The target is an HTH LytTR-type domain-containing protein from Chitinophaga, possibly a single domain of it: MLKLASFYTSWEGQSTRIALEELMFVEIMEDSCVLHLEDSRVMSDNGAEKIMSYLPEDSFLRVRHKYMINLKYVTDINEDYVYVGTIRIALRSRVQRMN

The starting design is a minibinder of 85 residues: MTEPEKLLLDQERALRSPNVLRVLHRLLGYLARGDPEARRAWRELRRAIRAHERRPGRATRERVERTLERAVDAVIEDRERRRRQ

Predicted complex (target, then binder):
């Protein structure tokens, strides 16, 4: 196969399998990430660099160093936001507080 | 709004917003990934964007605008071909 279909990540000693096709976006924290799937959220002890190593560059875009979005789930774009599934992510820091 | 109409609206917005352009060109690369003609048009857009970033100006801006239009058209045509089956 040309690309991984999933990867494993951990949170407080527990391992979770993440299907790439269900991963809408990643929220990057200081030493951890939150993986936003279609129907759930998964916490990860892994930092941004580790998580990014699993994500195909042609399918994911990093936004404002805080998010990695799956381009499959982009539904709309304007000058202030990109819409990913049912949520929106600010393209600029000043608009961020509406999220 | 149909998918082609959405891409044309995004193109219009990208002409006046660097933020929209930044996201749209990456989205077009994703959408083009199964069609050689669309991939070629997308690569030309990517090169034009890089050239404009290095030397902002009228000529490089116009190249971005032309290549963006071509990339959007190629993706739309690819989608239309798939629907006619």
């Amino acid at each position: 196969m040309l690309k991984l279909a999933s990867f494993y990540t951990s949170w407080e000693g527990q391992s979770t399998r993440i299907a790439l096709e269900e991963l809408m976006f990643v929220e990057i924290m200081e030493d951890s990430c939150v993986l936003h799937l279609e129907d759930s959220r998964v916490m990860s002890d892994n930092g941004a660099e580790k998580i990014m190593s699993y994500l195909p560059e042609d399918s994911f875009l990093r936004v404002r160093h805080k998010y990695m979005i799956n381009l499959k789930y982009v539904t709309d774009i304007n000058e202030d936001y990109v819409y990913v599934g049912t949520i929106r992510i600010a393209l600029r820091s000043r608009v961020q507080r509406m999220n | 709004m149909t998918e082609p109409e959405k891409l044309l609206l995004d193109q219009e917005r990208a002409l006046r917003s660097p933020n929209v352009l930044r996201v749209l060109h990456r989205l077009l690369g994703y959408l083009a990934r199964g069609d050689p003609e669309a991939r070629r048009a997308w690569r030309e857009l990517r090169r034009a964007i890089r050239a404009h970033e290095r030397r902002p100006g009228r000529a490089t801006r116009e190249r971005v605008e032309r290549t963006l239009e071509r990339a959007v058209d190629a993706v739309i045509e690819d989608r239309e071909r798939r629907r006619r089956q």

The site centers on a target strand running from Thr75 to Asn78, followed by the loop residue Glu79. Other nonpolar surface comes from the target's Leu61, Leu71 and Leu91, and a loop from Glu57 to Ser59 lies at one edge. The binder meets this site with its first two helices and the loop between them. All structures and binding outcomes here are computed, and none has been measured. Each variant is compared with the parent sequence, meaning the best design up to that point.

The first variant changes the binder's Asp10 to Tyr and His25 to Phe. Asp10, in helix 1, sits near the like charge of the target's Asp76, while His25 has no steady target contact. Predicted affinity rises sharply, and both edits enter the parent sequence. Tyr10 lies against the target's Asp76 and Ile77 and hydrogen-bonds to Asp76 and the Thr75 backbone. Phe25 makes no lasting contact, so the likelier cause is the exchange of a repelled charge for a ring that can both pack and hydrogen-bond.

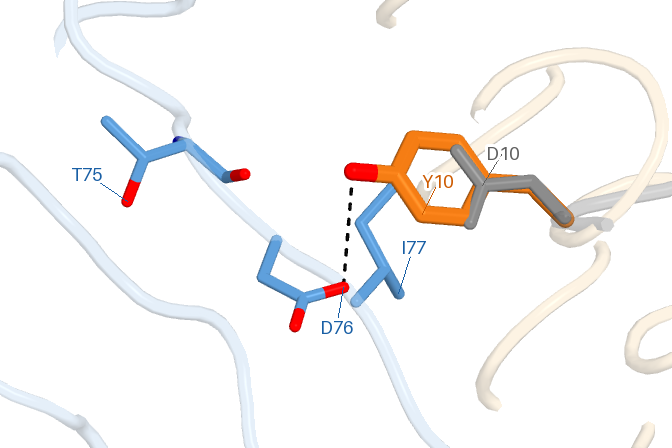
Asp10 to Tyr beside the target's Thr75, Asp76 and Ile77, with the old side chain gray, the new one orange and target residues blue. Each close-up shows one of several predicted models, with close polar atoms joined by dashes; the discussion ignores those that don't recur across predictions.

Next come Asn19 to Asp and Leu27 to Asn, both in binder helix 2. Asn19 rests on the target's Leu91, and Leu27 grazes Leu71, Val74 and Ile77. The pair is predicted to be very harmful. Asp19 keeps the Leu91 contact and forms a salt bridge with Arg92, while Asn27 meets Val74. The cost of placing polar groups against nonpolar surface may outweigh the new charge pair.

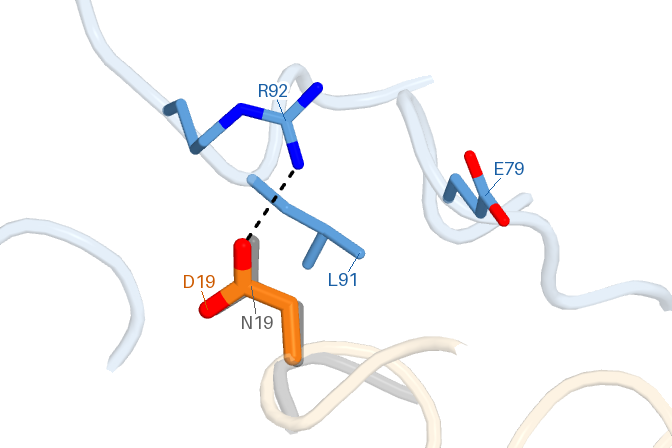
Asn19 to Asp, with the target's Glu79, Leu91 and Arg92.

Another variant combines Met1 to Val, Tyr10 to Asn and Val20 to Pro. Met1 touches the target's Lys72, Tyr10 holds the strand, and Val20 sits against Ile77, Asn78 and Glu79. This one comes out far behind in the prediction, with no reliable placement on the target. Asparagine lacks the ring's broad surface, and proline may distort the start of helix 2.

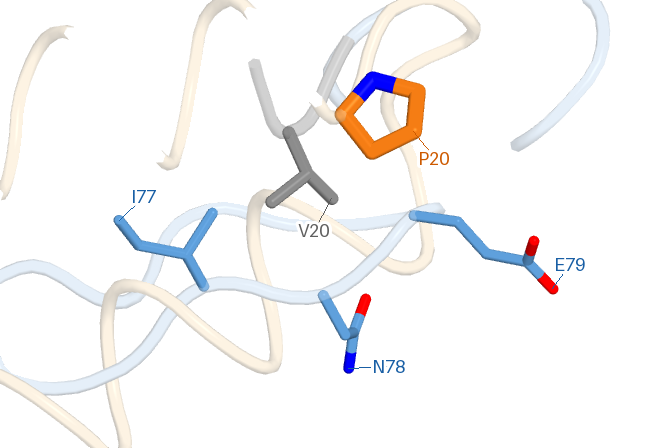
Val20 to Pro, laid onto the parent's pose, with the target's Ile77, Asn78 and Glu79.

Tyr10 to Arg is paired with Arg26 to Asn. Tyr10 covers the target's Asp76 and Ile77, while Arg26 hydrogen-bonds to the backbone of Glu57 and Phe60 and leans on Leu61 and Leu71. Predicted affinity falls steeply. Arg10 forms a salt bridge with Asp76, but the ring's packing is gone, and Asn26 keeps the leucine contacts without the backbone bonds. The binder shifts: its Arg22 gains a bond to the Arg62 backbone, while Lys6 and Val23 let go of Thr75 and Leu91. Charge pairing apparently cannot make up for these losses.

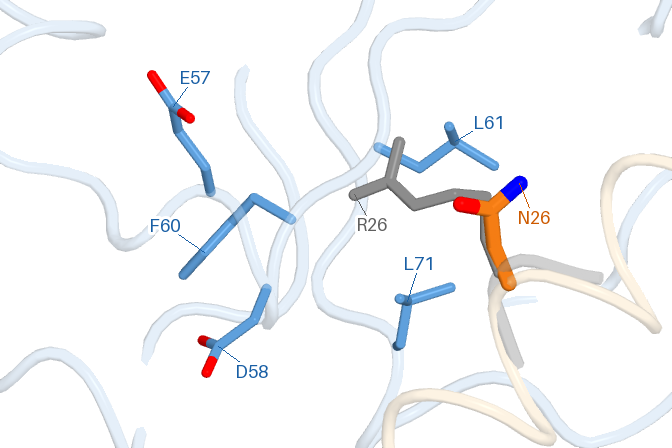
Arg26 to Asn, with the target's Glu57, Asp58, Phe60, Leu61 and Leu71.

Val23 to Ile and Leu27 to Tyr enlarge two side chains on helix 2. Val23 nestles among the target's Leu61, Ile77 and Leu91, and Leu27 only skims the surface nearby. Together the edits are predicted to be harmless but no real help, so the parent sequence stays. Ile23 touches Ile77 and Leu91 but not Leu61, Tyr27 settles on Val74 and Ile77, and the binder's Arg26 loses Leu71. Small gains and losses may cancel.

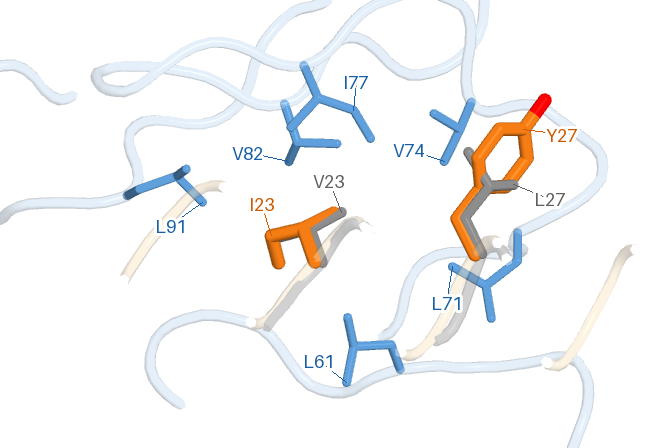
Val23 to Ile and Leu27 to Tyr, with the target's Leu61, Leu71, Val74, Ile77, Val82 and Leu91.

The next edits are Val20 to Tyr and Tyr30 to Met. Val20 lies along the target's Ile77 to Glu79, and Tyr30, farther down helix 2, covers Ser59, Leu71 and Lys72. The variant trails far behind in the prediction and finds no dependable binding position. A ring may be too bulky at position 20, and a flexible methionine may be a poor substitute for the flat tyrosine.

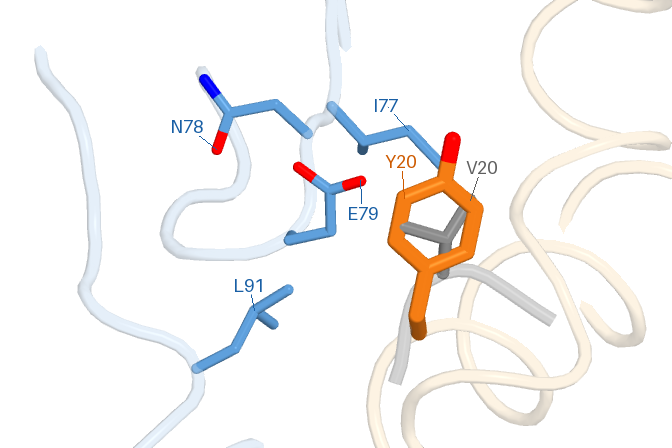
Val20 to Tyr, with the target's Ile77, Asn78, Glu79 and Leu91.

Tyr10 to Lys comes with Val23 to Tyr, replacing the ring on the target's strand and the valine among Leu61, Ile77 and Leu91. Predicted affinity drops heavily, and the model cannot place the binder with confidence. Lysine could complement Asp76 but offers little flat surface, and tyrosine may crowd the space that valine fills.

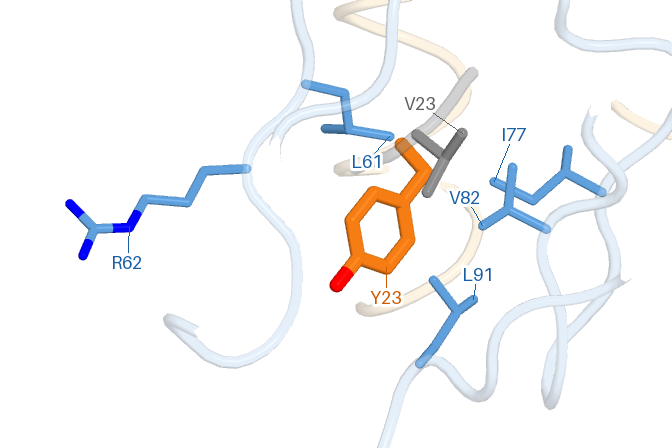
Val23 to Tyr, with the target's Leu61, Arg62, Ile77, Val82 and Leu91.

Three edits follow: Tyr10 to His, Val23 to Thr and Leu24 to Lys. All three original residues meet the target's Ile77, though Leu24 only brushes it. The set is predicted to be strongly harmful, leaving the docking uncertain. Threonine has roughly valine's shape but carries a hydroxyl, and lysine adds a charge, so the cover over Ile77 probably becomes too polar.

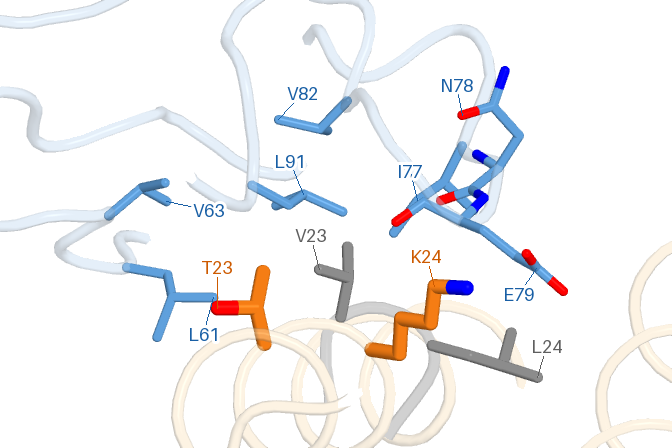
Val23 to Thr and Leu24 to Lys, with target residues including Leu61, Ile77, Val82 and Leu91.

Arg13 to Ile is tried with Arg26 to Lys and Leu27 to His. Arg13, in helix 1, forms a salt bridge with the target's Asp76, hydrogen-bonds to the Ile77 backbone and rests on Asn78. Arg26 grips the Glu57 and Phe60 backbone, and Leu27 makes only glancing contact. Predicted affinity falls a long way, and no convincing complex emerges. Isoleucine cannot make Arg13's polar bonds, and lysine is less able than arginine to bridge separate backbone groups.

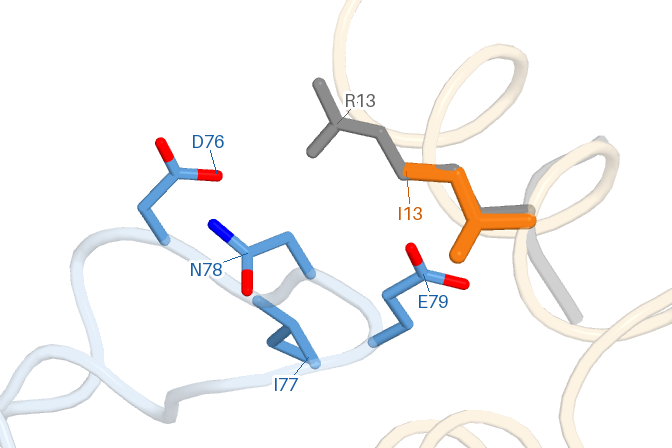
Arg13 to Ile, laid onto the parent's pose, with the target's Asp76, Ile77, Asn78 and Glu79.

Pro4 to Glu, in helix 1, and Asp35 to Asn, in a loop, alter binder residues with no steady target contact. The variant comes out clearly ahead in the prediction and becomes the parent sequence. Neither new residue holds on to the target, so the contacts do not explain the gain.

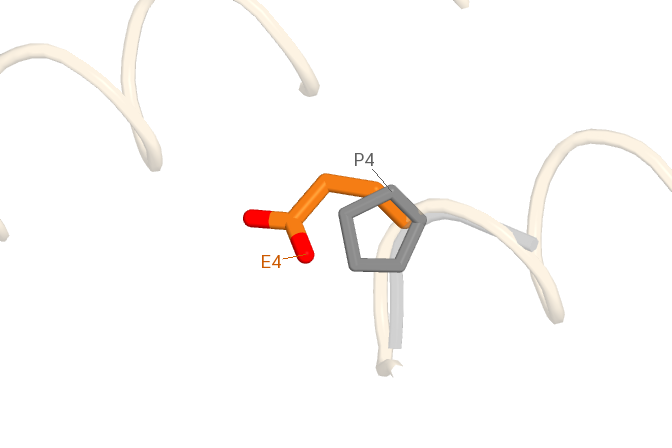
Pro4 to Glu, with no target residue near enough to draw.

Tyr10 to Ser is joined by Gln11 to Ala. In this parent, Tyr10 bonds to the target's Thr75 backbone and lies on Asp76 and Ile77, while Gln11 has no stable contact. Predicted affinity falls distinctly. Ser10 hydrogen-bonds to the Ile77 backbone, and the binder's Lys6 trades its Thr75 bond for contact with Asp76. Leu24 and Leu27 settle closer to the target, but this seemingly does not replace the ring's packing.

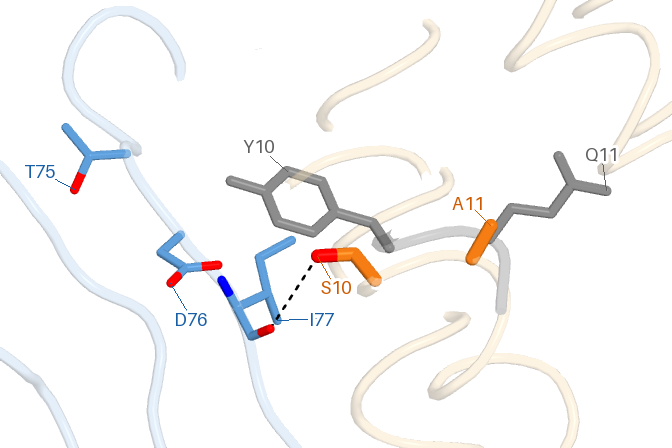
Tyr10 to Ser and Gln11 to Ala, with the target's Thr75, Asp76 and Ile77.

Arg26 to Met and Tyr30 to Lys change neighboring turns of helix 2. Arg26 bonds to the target's Glu57 and Phe60 backbone, and Tyr30 rests on Ser59, Leu71 and Lys72. These edits are predicted to be highly harmful, and the binder has no well-defined position. Methionine cannot donate arginine's hydrogen bonds, and Lys30 would bring a like charge toward the target's Lys72.

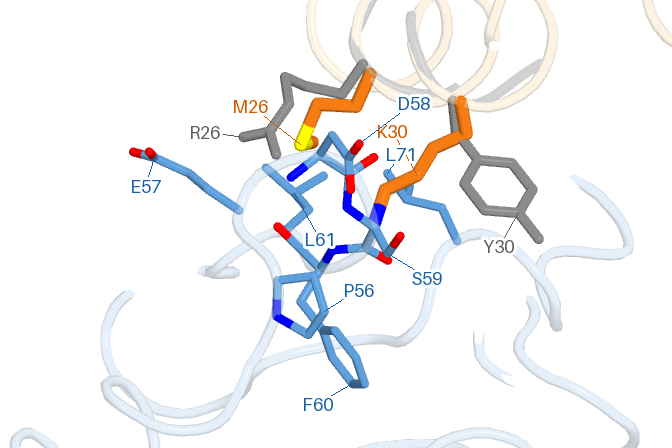
Arg26 to Met and Tyr30 to Lys, laid onto the parent's pose, with the target's Pro56 to Leu61 and Leu71.

Tyr10 to Leu and Val20 to Gln replace residues that together line the target from Thr75 to Glu79. The prediction puts this variant far behind, without a trustworthy complex. Leucine is nonpolar but has no hydroxyl to offer Thr75, and glutamine may be too long and polar for valine's place.

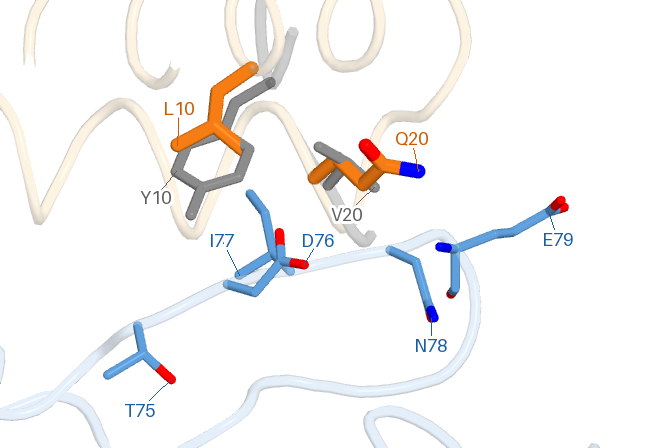
Tyr10 to Leu and Val20 to Gln, with the target's Thr75 to Glu79.

The next set is Ser17 to Tyr, Asn19 to Phe and Leu27 to Ser. Ser17, in the loop between the helices, touches the target's Glu79. Asn19 now bonds to the Glu79 backbone as well as resting on Leu91, and Leu27 remains marginal. Predicted affinity falls sharply, and the binder's placement is unresolved. Two rigid rings may crowd this turn, though the serine could also contribute.

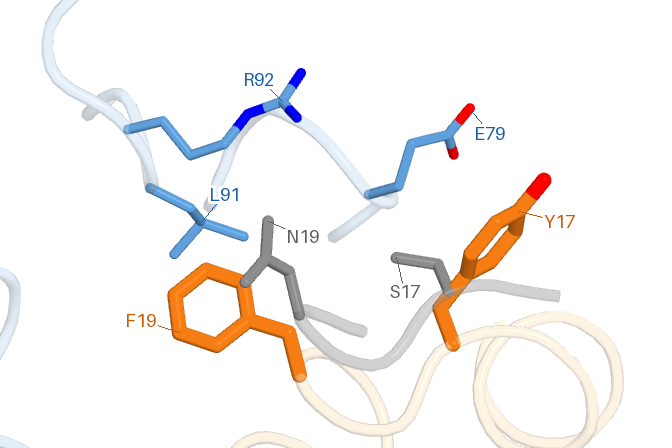
Ser17 to Tyr and Asn19 to Phe, with the target's Glu79, Leu91 and Arg92.

Asn19 to Met arrives with Arg22 to Tyr and Asp73 to Lys. Asn19 contacts the target's Glu79 and Leu91, Arg22 brushes Leu61, Arg62 and Leu91, and Asp73, in binder helix 4, has no steady contact. The combination is predicted to be clearly helpful, and all three edits join the parent sequence. Met19 gives up the Glu79 bond and lies along Leu91 and Arg92, Tyr22 rests on Leu61, and Lys73 stays out of the interface. Better cover of the leucines is a plausible reason, as is removing a positive charge near Arg62, but no edit can be credited alone.

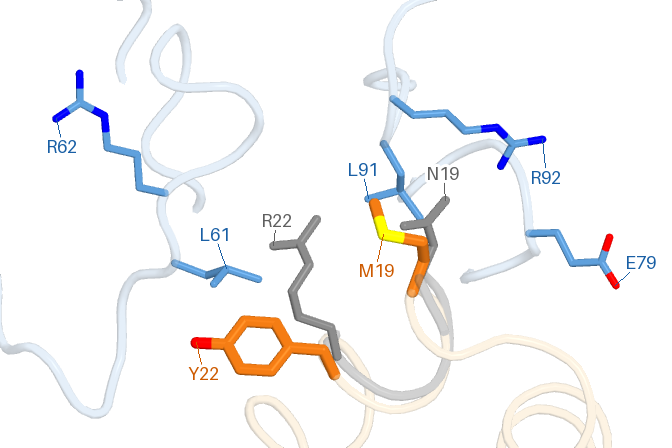
Asn19 to Met and Arg22 to Tyr, with the target's Leu61, Arg62, Glu79, Leu91 and Arg92.

Arg16 to Glu, Leu24 to Ala and Tyr30 to Ser are then made together. Arg16 and Leu24 lightly touch the target's Glu79 and Ile77 respectively, while Tyr30 covers Ser59, Leu71 and Lys72. The variant lands far behind in the prediction, with no credible docking. The smaller side chains probably uncover nonpolar surface, and Glu16 may repel Glu79.

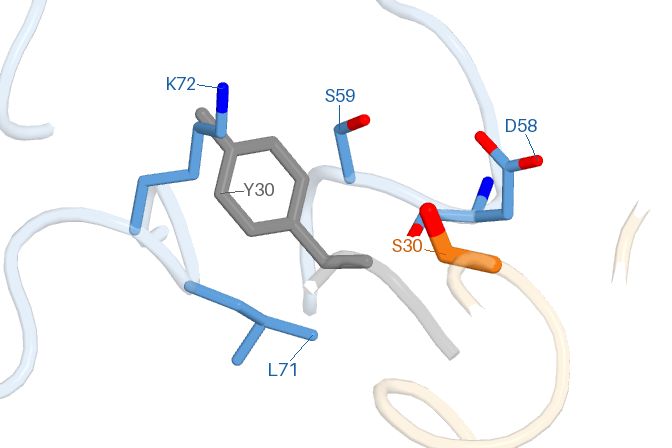
Tyr30 to Ser, with the target's Asp58, Ser59, Leu71 and Lys72.

Another variant carries Lys6 to Tyr, Arg16 to Met and Tyr30 to Phe. Lys6 hydrogen-bonds to the target's Thr75 backbone, Arg16 skims Glu79, and Tyr30 lies on Ser59, Leu71 and Lys72. Predicted affinity falls markedly. Phe30 keeps the same partners, Met16 has no steady contact, and Tyr6 rests on Thr75 and Asp76 without the hydrogen bond. The binder's Tyr10 also loses its Thr75 bond, and Val20 loses Asn78. A loosened hold on the strand may be responsible, despite a new salt bridge from the binder's Arg33 to Asp58.

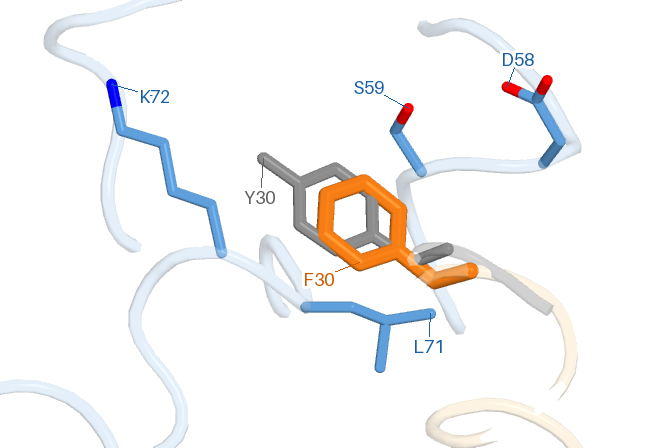
Tyr30 to Phe, with the target's Asp58, Ser59, Leu71 and Lys72.

Tyr30 to Ile is combined with Arg33 to Gln. Tyr30 spans the target's Ser59, Leu71 and Lys72, and Arg33, in the following loop, grazes Asp58 and Ser59. The pair is predicted to be very harmful. Ile30 keeps Leu71 and Lys72 but misses Ser59, Gln33 only brushes Asp58, and the binder's Val23 and Arg26 both lose Leu61. The shorter, branched side chain may seat helix 2 less well.

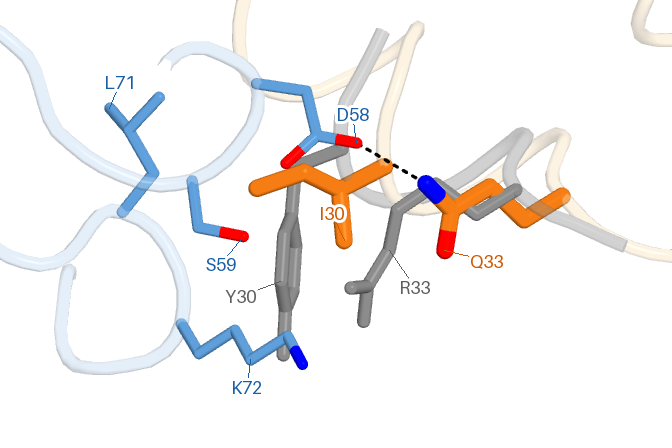
Tyr30 to Ile and Arg33 to Gln, with the target's Asp58, Ser59, Leu71 and Lys72.

The best design carries Pro4 to Glu, Asp10 to Tyr, Asn19 to Met, Arg22 to Tyr, His25 to Phe, Asp35 to Asn and Asp73 to Lys. It comes out far ahead of the starting design in the prediction, with a confidently modelled interface.

Its sequence is: MTEEEKLLLYQERALRSPMVLYVLFRLLGYLARGNPEARRAWRELRRAIRAHERRPGRATRERVERTLERAVKAVIEDRERRRRQ

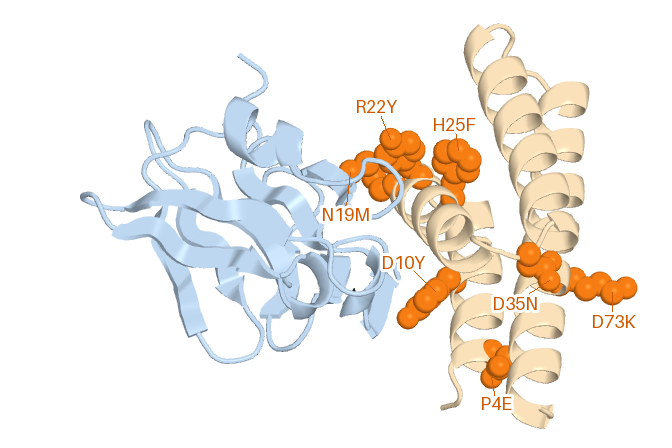
The final complex, with the target pale blue, the binder pale orange and side chains that differ from the start as orange spheres.

The predictions favor a binder that holds the target's Thr75 to Glu79 stretch with both hydrogen bonds and packing. On helix 1, that means Lys6 and Tyr10 bonding to the Thr75 backbone, the ring covering Asp76 and Ile77, and Arg13 pairing with Asp76. On helix 2, they favor compact nonpolar residues at positions 20 and 23 over Ile77, a flexible Met19 on Leu91, and Tyr22 on Leu61. Farther along, Arg26 supplies bonds to the Glu57 and Phe60 backbone, and Tyr30 spans Ser59, Leu71 and Lys72.

Because edits come in groups, these preferences are inferences. They argue against an acid facing Asp76, rings or polar side chains at binder positions 20 and 23, and replacing Tyr10, Arg13, Arg26 or Tyr30. They also caution against giving up packing or backbone hydrogen bonds for a new salt bridge.